# Reading a nanobody interface, mutation by mutation

Our target was 3-demethylubiquinone-9 3-methyltransferase from Bacillota, or possibly one domain of it: MVYCDTQEEIDHYWERLSAVPEAEQCGWLKDKFGISWQVVPSEMNEMMSKATPDQRARLTNAFLKMKKFDLEKLRQAYKG

Our starting binder was this nanobody: EVQLVESGGGLVQPGGSLTLSCAASGFISSNDVMAWYRQAPGKKRELVAGIARNDYKIYDDSVKGRFTISRDNAKNSVYLQMNSLRAEDTAVYYCARISFDPSGDGSLVWGQGTLVTVSS

Modelled complex:
Amino acid sequence: MVYCDTQEEIDHYWERLSAVPEAEQCGWLKDKFGISWQVVPSEMNEMMSKATPDQRARLTNAFLKMKKFDLEKLRQAYKG
Amino acid sequence: EVQLVESGGGLVQPGGSLTLSCAASGFISSNDVMAWYRQAPGKKRELVAGIARNDYKIYDDSVKGRFTISRDNAKNSVYLQMNSLRAEDTAVYYCARISFDPSGDGSLVWGQGTLVTVSS
């Protein structure tokens, strides 16, 4: 896993690593050597651990639809 | 290492029903998210349904009221009951396991897919 604190870091690693568009989902990518990586916000674990049932539902719905994570959308889904 | 095997796809008439099954070989944590995605030819893969911790269920708006996701932890399996099928539901359906485990065993695992064709 690649943990990022900002959207700029997420975008940076995604651009440099991702080589197989079909492999992209839920923060996962596959590089040109066939290795799989997850580029994930470092605050994701905290959000998932602290979530109420409604917050977890919204967060899960949001990230299941993402390829590269959009940190602001994840935060908005979490907050409600 | 987790492997996922989908089954239950086939040819069905509009308005018909199918049940898709996804059997996992290997460890599935109760904290893992299990999901069904689908991809029609020439289209991007899209979420159909997901099931998270405590059996919290998520559905795309296009399938709400028609599809039901469930799981049986004793059989290490996830199911998608598809009712009132429409031609637009035609796609290859993929089962997925999504883990965010910081211990490094987290991964996104895909099955090979099962084809559902809805045609009159």

Keep in mind that every structure and binding outcome here was computed, and none was measured. Residue numbers run sequentially along each chain, without an antibody numbering scheme.

Let's look at the site. The binder's Val33 in CDR1, Tyr56 and Ile58 in CDR2, and framework Leu47 lay along a helical stretch of the target from Ala57 to Lys65. In CDR3, Phe100 met the target's Gln38, Phe63 and Phe69, while the binder's Ser107 and Leu108 rested against target Trp28. The framework also supplied hydrogen bonds: Tyr37 to the backbone of target Leu64, and Arg45 to target Gln25 and the backbone of Glu22 and Glu24.

Each candidate was made from the best design so far, which I'll call the parent, and compared with it.

## p.Phe100Ile and p.Ser107Gly

The variant carrying p.Phe100Ile and p.Ser107Gly showed essentially unchanged predicted binding. Both mutations shrank CDR3 side chains. Isoleucine kept target Phe63 but let go of Gln38 and Phe69, and glycine hardly reached target Trp28. Either those contacts mattered little or something offset their loss. The parent stayed.

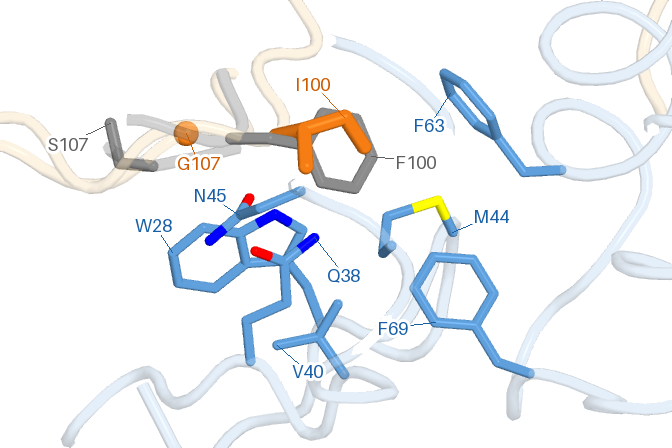
Here are p.Phe100Ile and p.Ser107Gly near target Trp28, Gln38, Phe63 and Phe69, with old side chains gray, new ones orange and target residues blue. Dashes in these pictures mark polar contacts in a single prediction; the text goes by what most predictions agree on, which may be fewer bonds.

## p.Tyr56Leu

In the prediction, p.Tyr56Leu appeared beneficial to binding. At this CDR2 position, tyrosine had leaned only on target Ala57, whereas leucine nestled against Arg56, Ala57 and Thr60. The backbone of binder Arg53 also gained a hydrogen bond to target Arg56. Perhaps the smaller aliphatic side chain let the loop settle more snugly on the helix. This candidate became the parent.

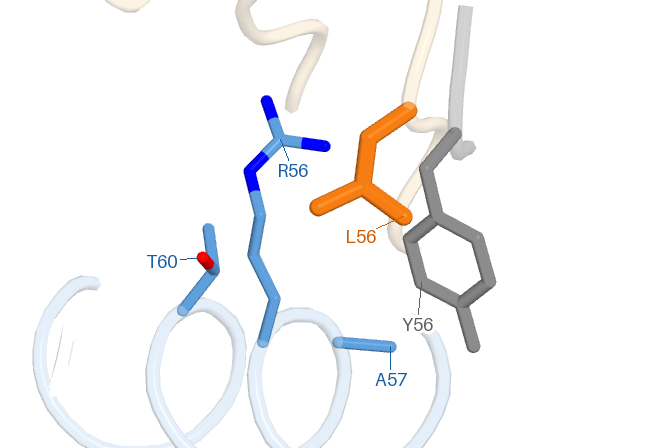
The mutation p.Tyr56Leu is shown beside target Arg56, Ala57 and Thr60.

## p.Pro102Thr and p.Ser107Gly

The model suggested that p.Pro102Thr with p.Ser107Gly left affinity about where it was. In CDR3, proline had rested on target Met1 and serine on target Trp28. Their replacements only grazed those partners, so both contacts looked dispensable. Neither mutation was kept.

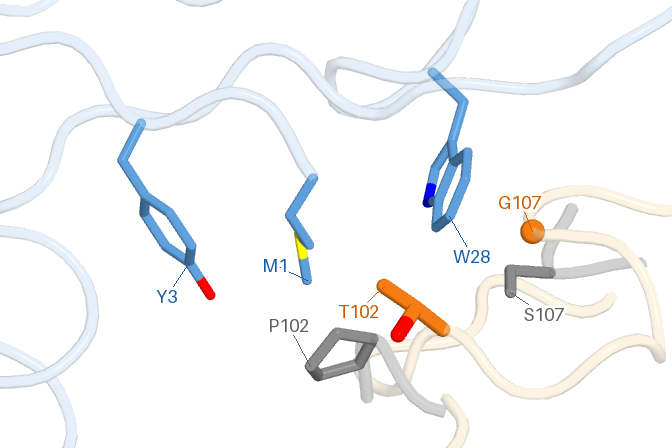
This view shows p.Pro102Thr and p.Ser107Gly with target Met1, Tyr3 and Trp28.

## p.Ile58Val

As for p.Ile58Val, predicted binding was largely unaffected. One carbon shorter, this CDR2 side chain still met target Ala57, Thr60 and Asn61 but no longer reached Leu64. Binder Leu56 also slipped off target Thr60. The patch seemed to tolerate a small trim, and the parent was retained.

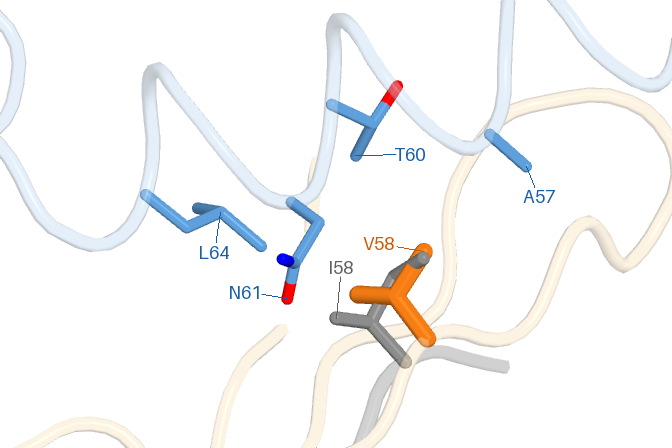
Target Ala57, Thr60, Asn61 and Leu64 are drawn around p.Ile58Val.

## p.Phe100Ile, p.Asp101Gly and p.Pro102Ser

With p.Phe100Ile, p.Asp101Gly and p.Pro102Ser together, the modelled interaction was reinforced. Isoleucine kept target Phe63 while giving up Gln38. Where aspartate had merely brushed target Met1, glycine made a backbone hydrogen bond to target Gln38, as did binder Ser99. Ser102 traded proline's contact with target Met1 for a backbone hydrogen bond to target Tyr3 and a hydrogen bond to target Asn45.

Glycine allows unusual backbone angles, and replacing proline frees an amide to donate a hydrogen bond, so CDR3 may have become better able to follow the surface. We cannot credit any single mutation. All three went into the new parent.

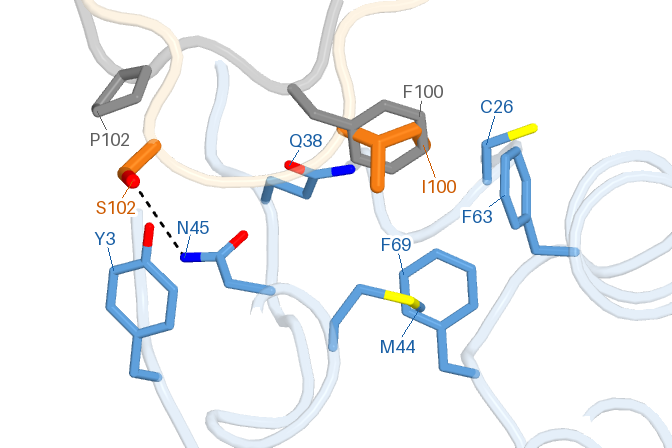
The mutations p.Phe100Ile and p.Pro102Ser appear with target Tyr3, Gln38, Asn45 and Phe63.

## p.Ser107Gly

Here the change was p.Ser107Gly alone, and the binder's predicted hold was neither tighter nor looser. In this parent, serine already made little contact with target Trp28, so there was probably little for glycine to lose. The parent stood.

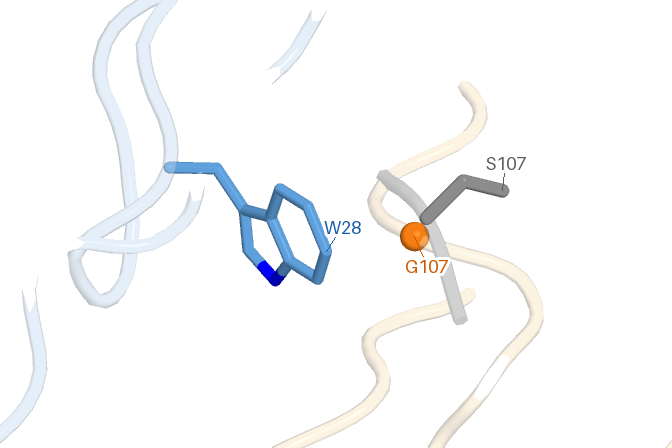
Here is p.Ser107Gly next to target Trp28.

## p.Asn54Gln, p.Ile100Asn and p.Leu108Val

The candidate with p.Asn54Gln, p.Ile100Asn and p.Leu108Val showed poorer predicted binding. Binder position 54 still only skimmed target Arg56, and valine kept leucine's partners, target Gln25 and Trp28. Asparagine at 100, however, lost target Phe63, and binder Arg45 lost its hydrogen bonds to the target backbone. A polar amide in a hydrophobic patch was a plausible cause, though it was not tested alone. The candidate was dropped.

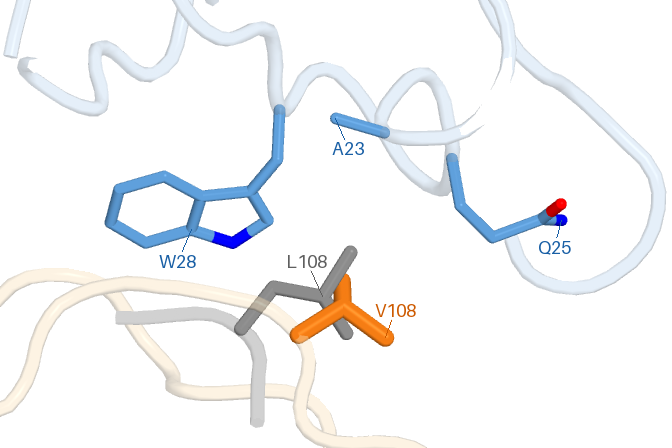
This view shows p.Leu108Val with target Ala23, Gln25 and Trp28.

## p.Ser107Arg

The mutation p.Ser107Arg appeared inconsequential for computed binding. The long arginine side chain lay against target Trp28 and Ser36, where serine had scarcely made contact. Notice that added contact brought no clear gain, for reasons the contacts did not reveal. Serine stayed.

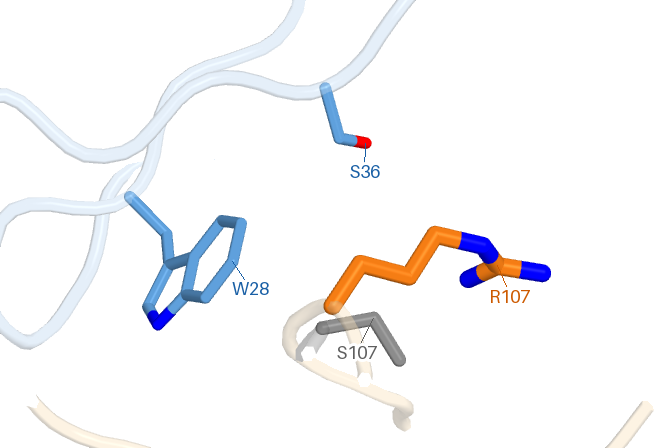
Target Trp28 and Ser36 are drawn beside p.Ser107Arg.

## p.Asn54Trp and p.Ile100Tyr

According to the model, p.Asn54Trp with p.Ile100Tyr left affinity far lower than before. Tryptophan found no lasting partner where asparagine had brushed target Arg56, and tyrosine met target Met48 in place of Phe63. Binder Val33 lost target Phe63 too, and binder Arg53 lost its backbone hydrogen bond to target Arg56. The bulkier rings may have displaced the loops. Neither was carried forward.

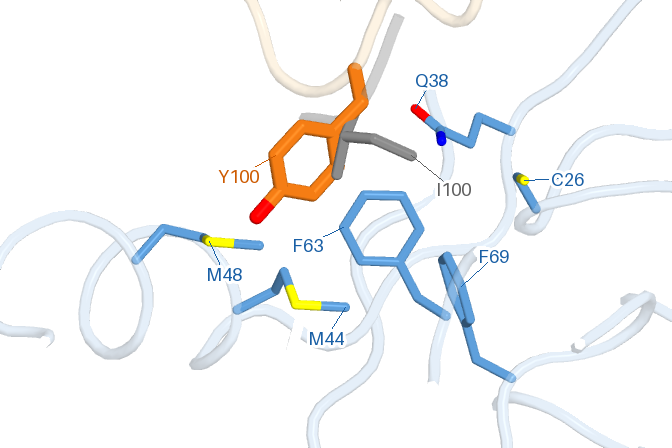
Here is p.Ile100Tyr among target Met44, Met48, Phe63 and Phe69.

## p.Leu56Ile and p.Leu108Trp

In the case of p.Leu56Ile and p.Leu108Trp, predicted binding suffered badly. Isoleucine exchanged target Thr60 for Pro53, while tryptophan added target Cys26 to Gln25 and Trp28. Despite new packing elsewhere, framework Tyr37 came off target Gln25, and framework Arg45 lost its bonds to the backbone of target Glu22 and Glu24. The large indole might have crowded the framework, but either mutation could have contributed. The parent remained.

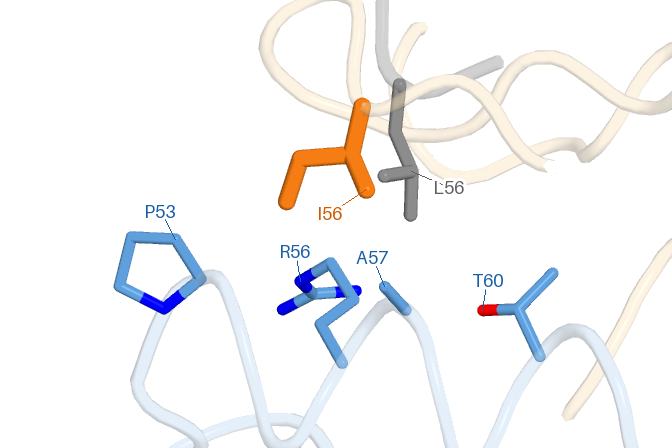
The mutation p.Leu56Ile is shown with target Pro53, Arg56, Ala57 and Thr60.

## p.Gly50Tyr, p.Ile100Met and p.Ser102Arg

Owing to p.Gly50Tyr, p.Ile100Met and p.Ser102Arg, the modelled interaction was severely undermined. In the parent, CDR2's Gly50 had lightly touched target Leu64, Ile100 had met target Phe63, and Ser102 had bonded to target Tyr3 and Asn45. This candidate could not be placed reliably on the target, so crowding by the larger side chains was only a guess. It was set aside.

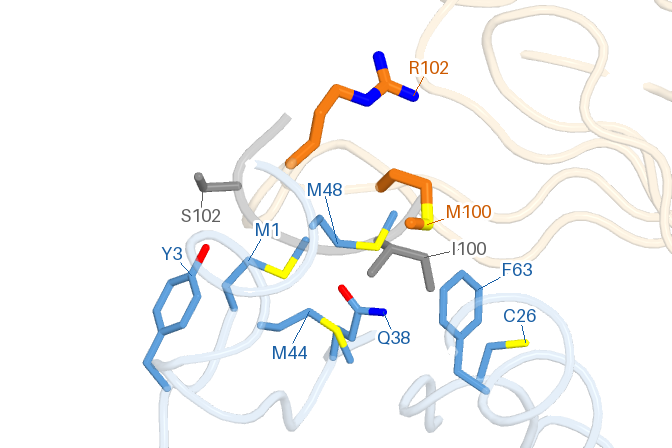
With the variant laid onto the parent's pose, p.Ile100Met and p.Ser102Arg appear near target Tyr3, Gln38, Met44 and Phe63.

## p.Ile100Met

The change was p.Ile100Met by itself, and the predicted hold on the target was looser. Methionine kept target Phe63 and added Phe69, but binder Ser99 and Gly101 lost their backbone hydrogen bonds to target Gln38. Being hydrophobic was apparently not enough: the side chain probably also had to suit the neighbouring backbone's position. Isoleucine stayed.

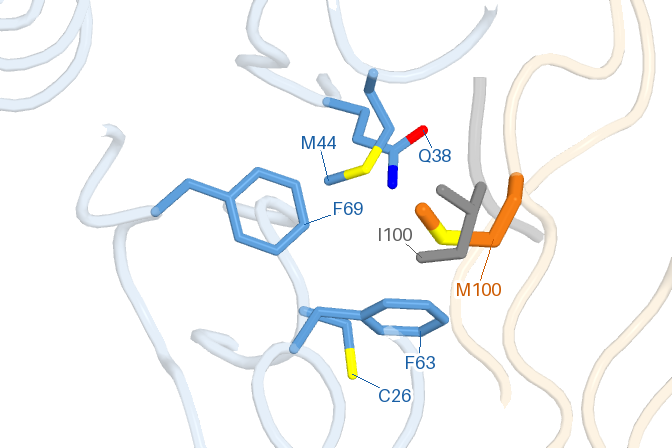
This view shows p.Ile100Met with target Gln38, Phe63 and Phe69.

## p.Val33Ile and p.Ser103Phe

The p.Val33Ile and p.Ser103Phe variant showed better predicted binding. In CDR1, isoleucine kept valine's partners, target Phe63 and Leu64. In CDR3, serine had lacked a stable contact, whereas phenylalanine lay across target Asn45, Met48 and Ser49. Covering that helical face with a ring was a likely source of the gain, although the two mutations were not separated. Both entered the new parent.

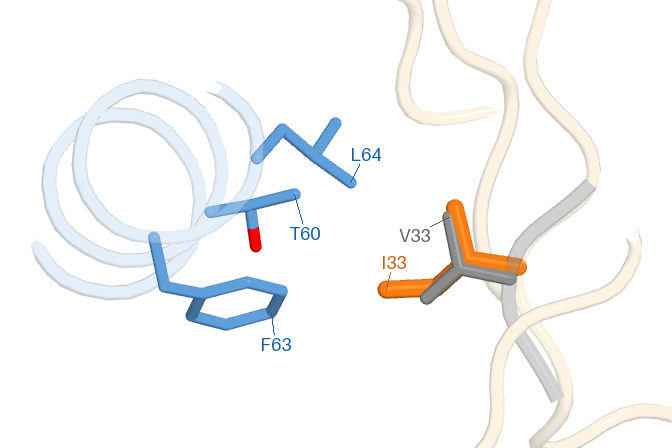
Target Thr60, Phe63 and Leu64 are drawn around p.Val33Ile.

## p.Ser102Leu

In the model, p.Ser102Leu appeared detrimental to binding. The parent's serine had bonded to target Asn45 through both backbone and side chain. Leucine kept the backbone bond and touched the same residue, but had no hydroxyl to offer. Nonpolar contact seemed a poor substitute beside that amide, and serine was retained.

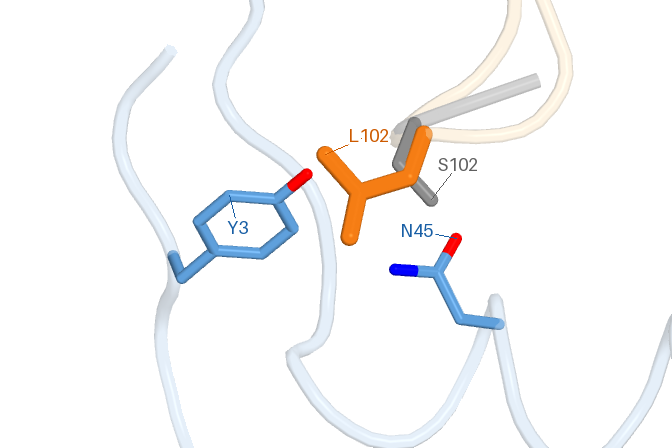
Here is p.Ser102Leu beside target Tyr3 and Asn45.

## p.Leu56Lys and p.Gly101Lys

The model suggested that p.Leu56Lys with p.Gly101Lys left affinity much lower. Lysine at 56 gave up leucine's seat on the helix and only grazed target Ala57, while lysine at 101 lost the backbone bond to target Gln38. Binder Arg45 also abandoned target Glu22, Glu24 and Gln25, gaining a backbone bond to Lys67. Positive charge near target Arg56 and the loss of glycine's flexibility could each have hurt. Both mutations were discarded.

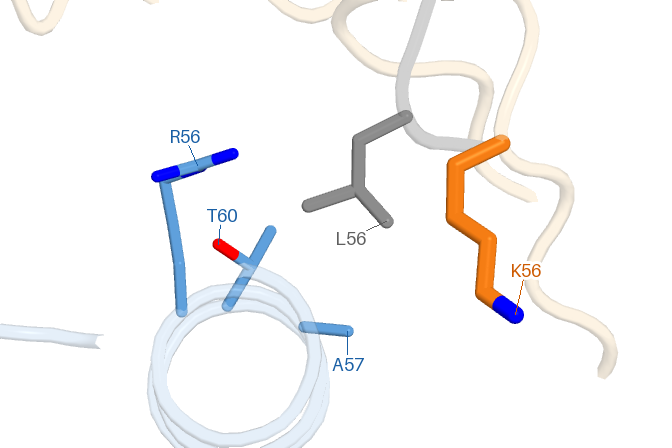
The mutation p.Leu56Lys appears with target Arg56, Ala57 and Thr60.

## p.Ile58Val, p.Phe103Ser and p.Ser107Gly

When it came to p.Ile58Val, p.Phe103Ser and p.Ser107Gly, predicted binding suffered. Valine again lost target Leu64, and position 107 remained marginal. Serine at 103 left target Asn45, Met48 and Ser49, and binder Ser102 lost its bonds to target Asn45. Since the mutations at 58 and 107 had each been neutral in earlier parents, suspicion fell on the missing ring, without proof. The parent was kept.

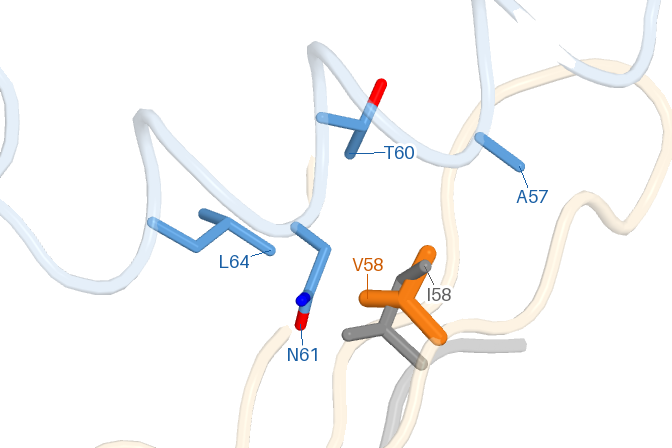
This view shows p.Ile58Val against target Ala57, Thr60, Asn61 and Leu64.

## p.Leu56Ile

Due to p.Leu56Ile alone, the computed interaction was weakened. Isoleucine kept target Arg56 and Ala57 but missed Thr60, and binder Arg53 lost its backbone bond to target Arg56. The Thr60 contact had been lost harmlessly before, so the hydrogen bond looked more telling. Branching closer to the backbone may have changed how CDR2 sat. Leucine stayed.

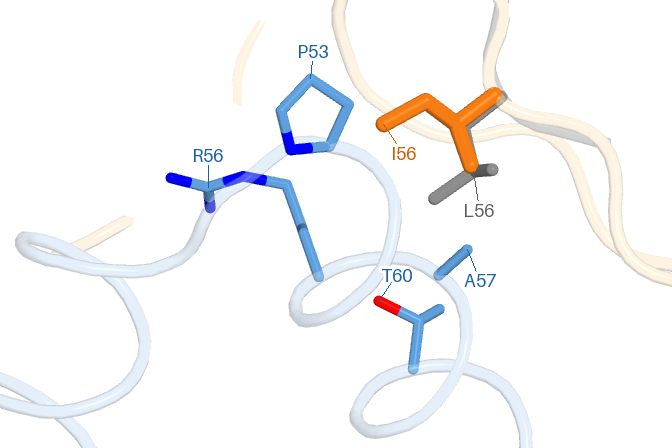
Target Pro53, Arg56, Ala57 and Thr60 are drawn with p.Leu56Ile.

## p.Ile100Thr and p.Ser102Tyr

The changes were p.Ile100Thr and p.Ser102Tyr, and the expected hold was far looser. Isoleucine had sat among target Met44, Met48 and Phe63, where the smaller, polar threonine found no consistent contact. Tyrosine leaned on target Asn45 and Met48 without serine's hydrogen bonds, and binder Ser99 lost a backbone bond to target Trp28. CDR3 seemed to have lost its hydrophobic and polar anchors together. The candidate was dropped.

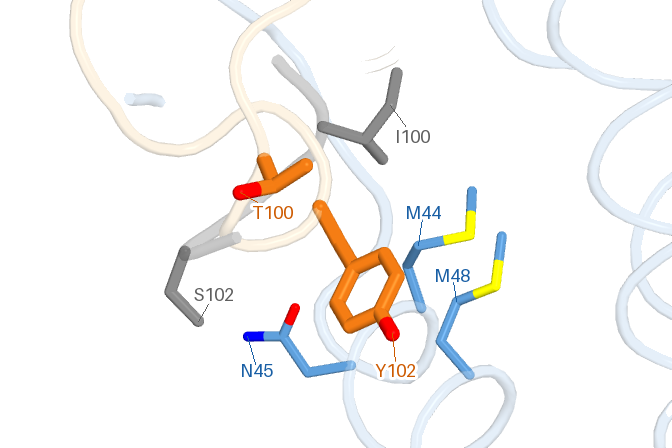
With the parent laid onto the new pose, p.Ile100Thr and p.Ser102Tyr appear near target Met44, Asn45 and Met48.

## p.Ile58Met, p.Ser99Arg and p.Ser107Gly

The variant combining p.Ile58Met, p.Ser99Arg and p.Ser107Gly showed much poorer predicted binding. Methionine lost target Ala57, arginine kept the backbone bond to target Trp28 but not to Gln38, and position 107 stayed peripheral. Binder Ser102 and Phe103 also lost contacts with target Asn45. A long side chain at 99 may have shifted CDR3, though it was never tried alone. The parent stood.

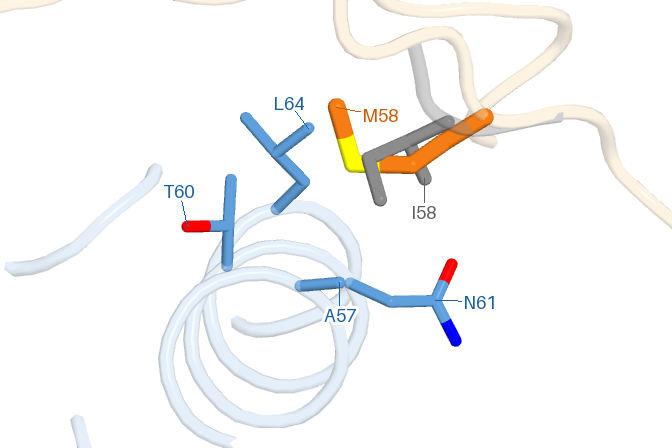
Here is p.Ile58Met with target Ala57, Thr60, Asn61 and Leu64.

## What the predictions favored

The best design carried p.Val33Ile, p.Tyr56Leu, p.Phe100Ile, p.Asp101Gly, p.Pro102Ser and p.Ser103Phe. It was predicted to bind far better than the start, with moderate confidence in the modelled interface.

Here is its sequence: EVQLVESGGGLVQPGGSLTLSCAASGFISSNDIMAWYRQAPGKKRELVAGIARNDLKIYDDSVKGRFTISRDNAKNSVYLQMNSLRAEDTAVYYCARISIGSFGDGSLVWGQGTLVTVSS

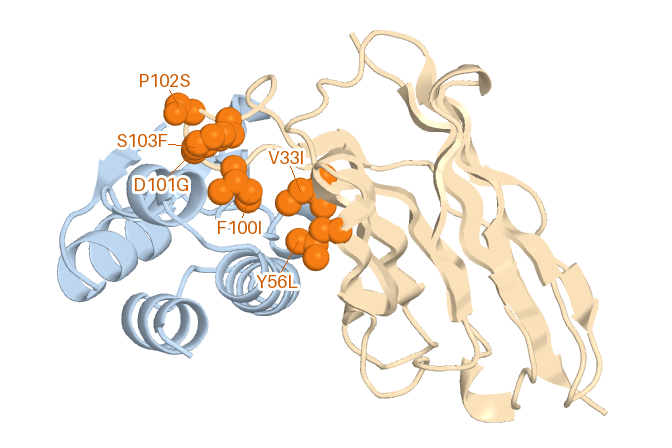
The whole final complex is shown with the target pale blue, the binder pale orange and side chains that differ from the start as orange spheres.

So what did this target want? Along its helix from Arg56 to Leu64, the predictions favored aliphatic binder residues: leucine at 56, and isoleucine or valine at 33 and 58. Shape mattered at 56, where leucine beat both tyrosine and its own isomer.

In CDR3, they favored Ile100 against target Met44, Met48 and Phe63, flanked by small residues, Ser99 and Gly101, whose backbones bonded to target Gln38. The binder's Ser102 offered a hydroxyl to target Asn45, and its Phe103 covered the adjoining helix. Position 107 accepted serine, glycine or arginine alike.

The predictions argued against methionine at 100 and leucine at 102. Less certainly, because the mutations came in groups, they disfavored polar residues at 100, lysine at 56 or 101, and extra bulk at 50, 54, 99 or 108. Several poorer candidates also detached framework Arg45 from the target backbone at Glu22 and Glu24. Above all, the predictions favored added packing that left the surrounding hydrogen bonds in place.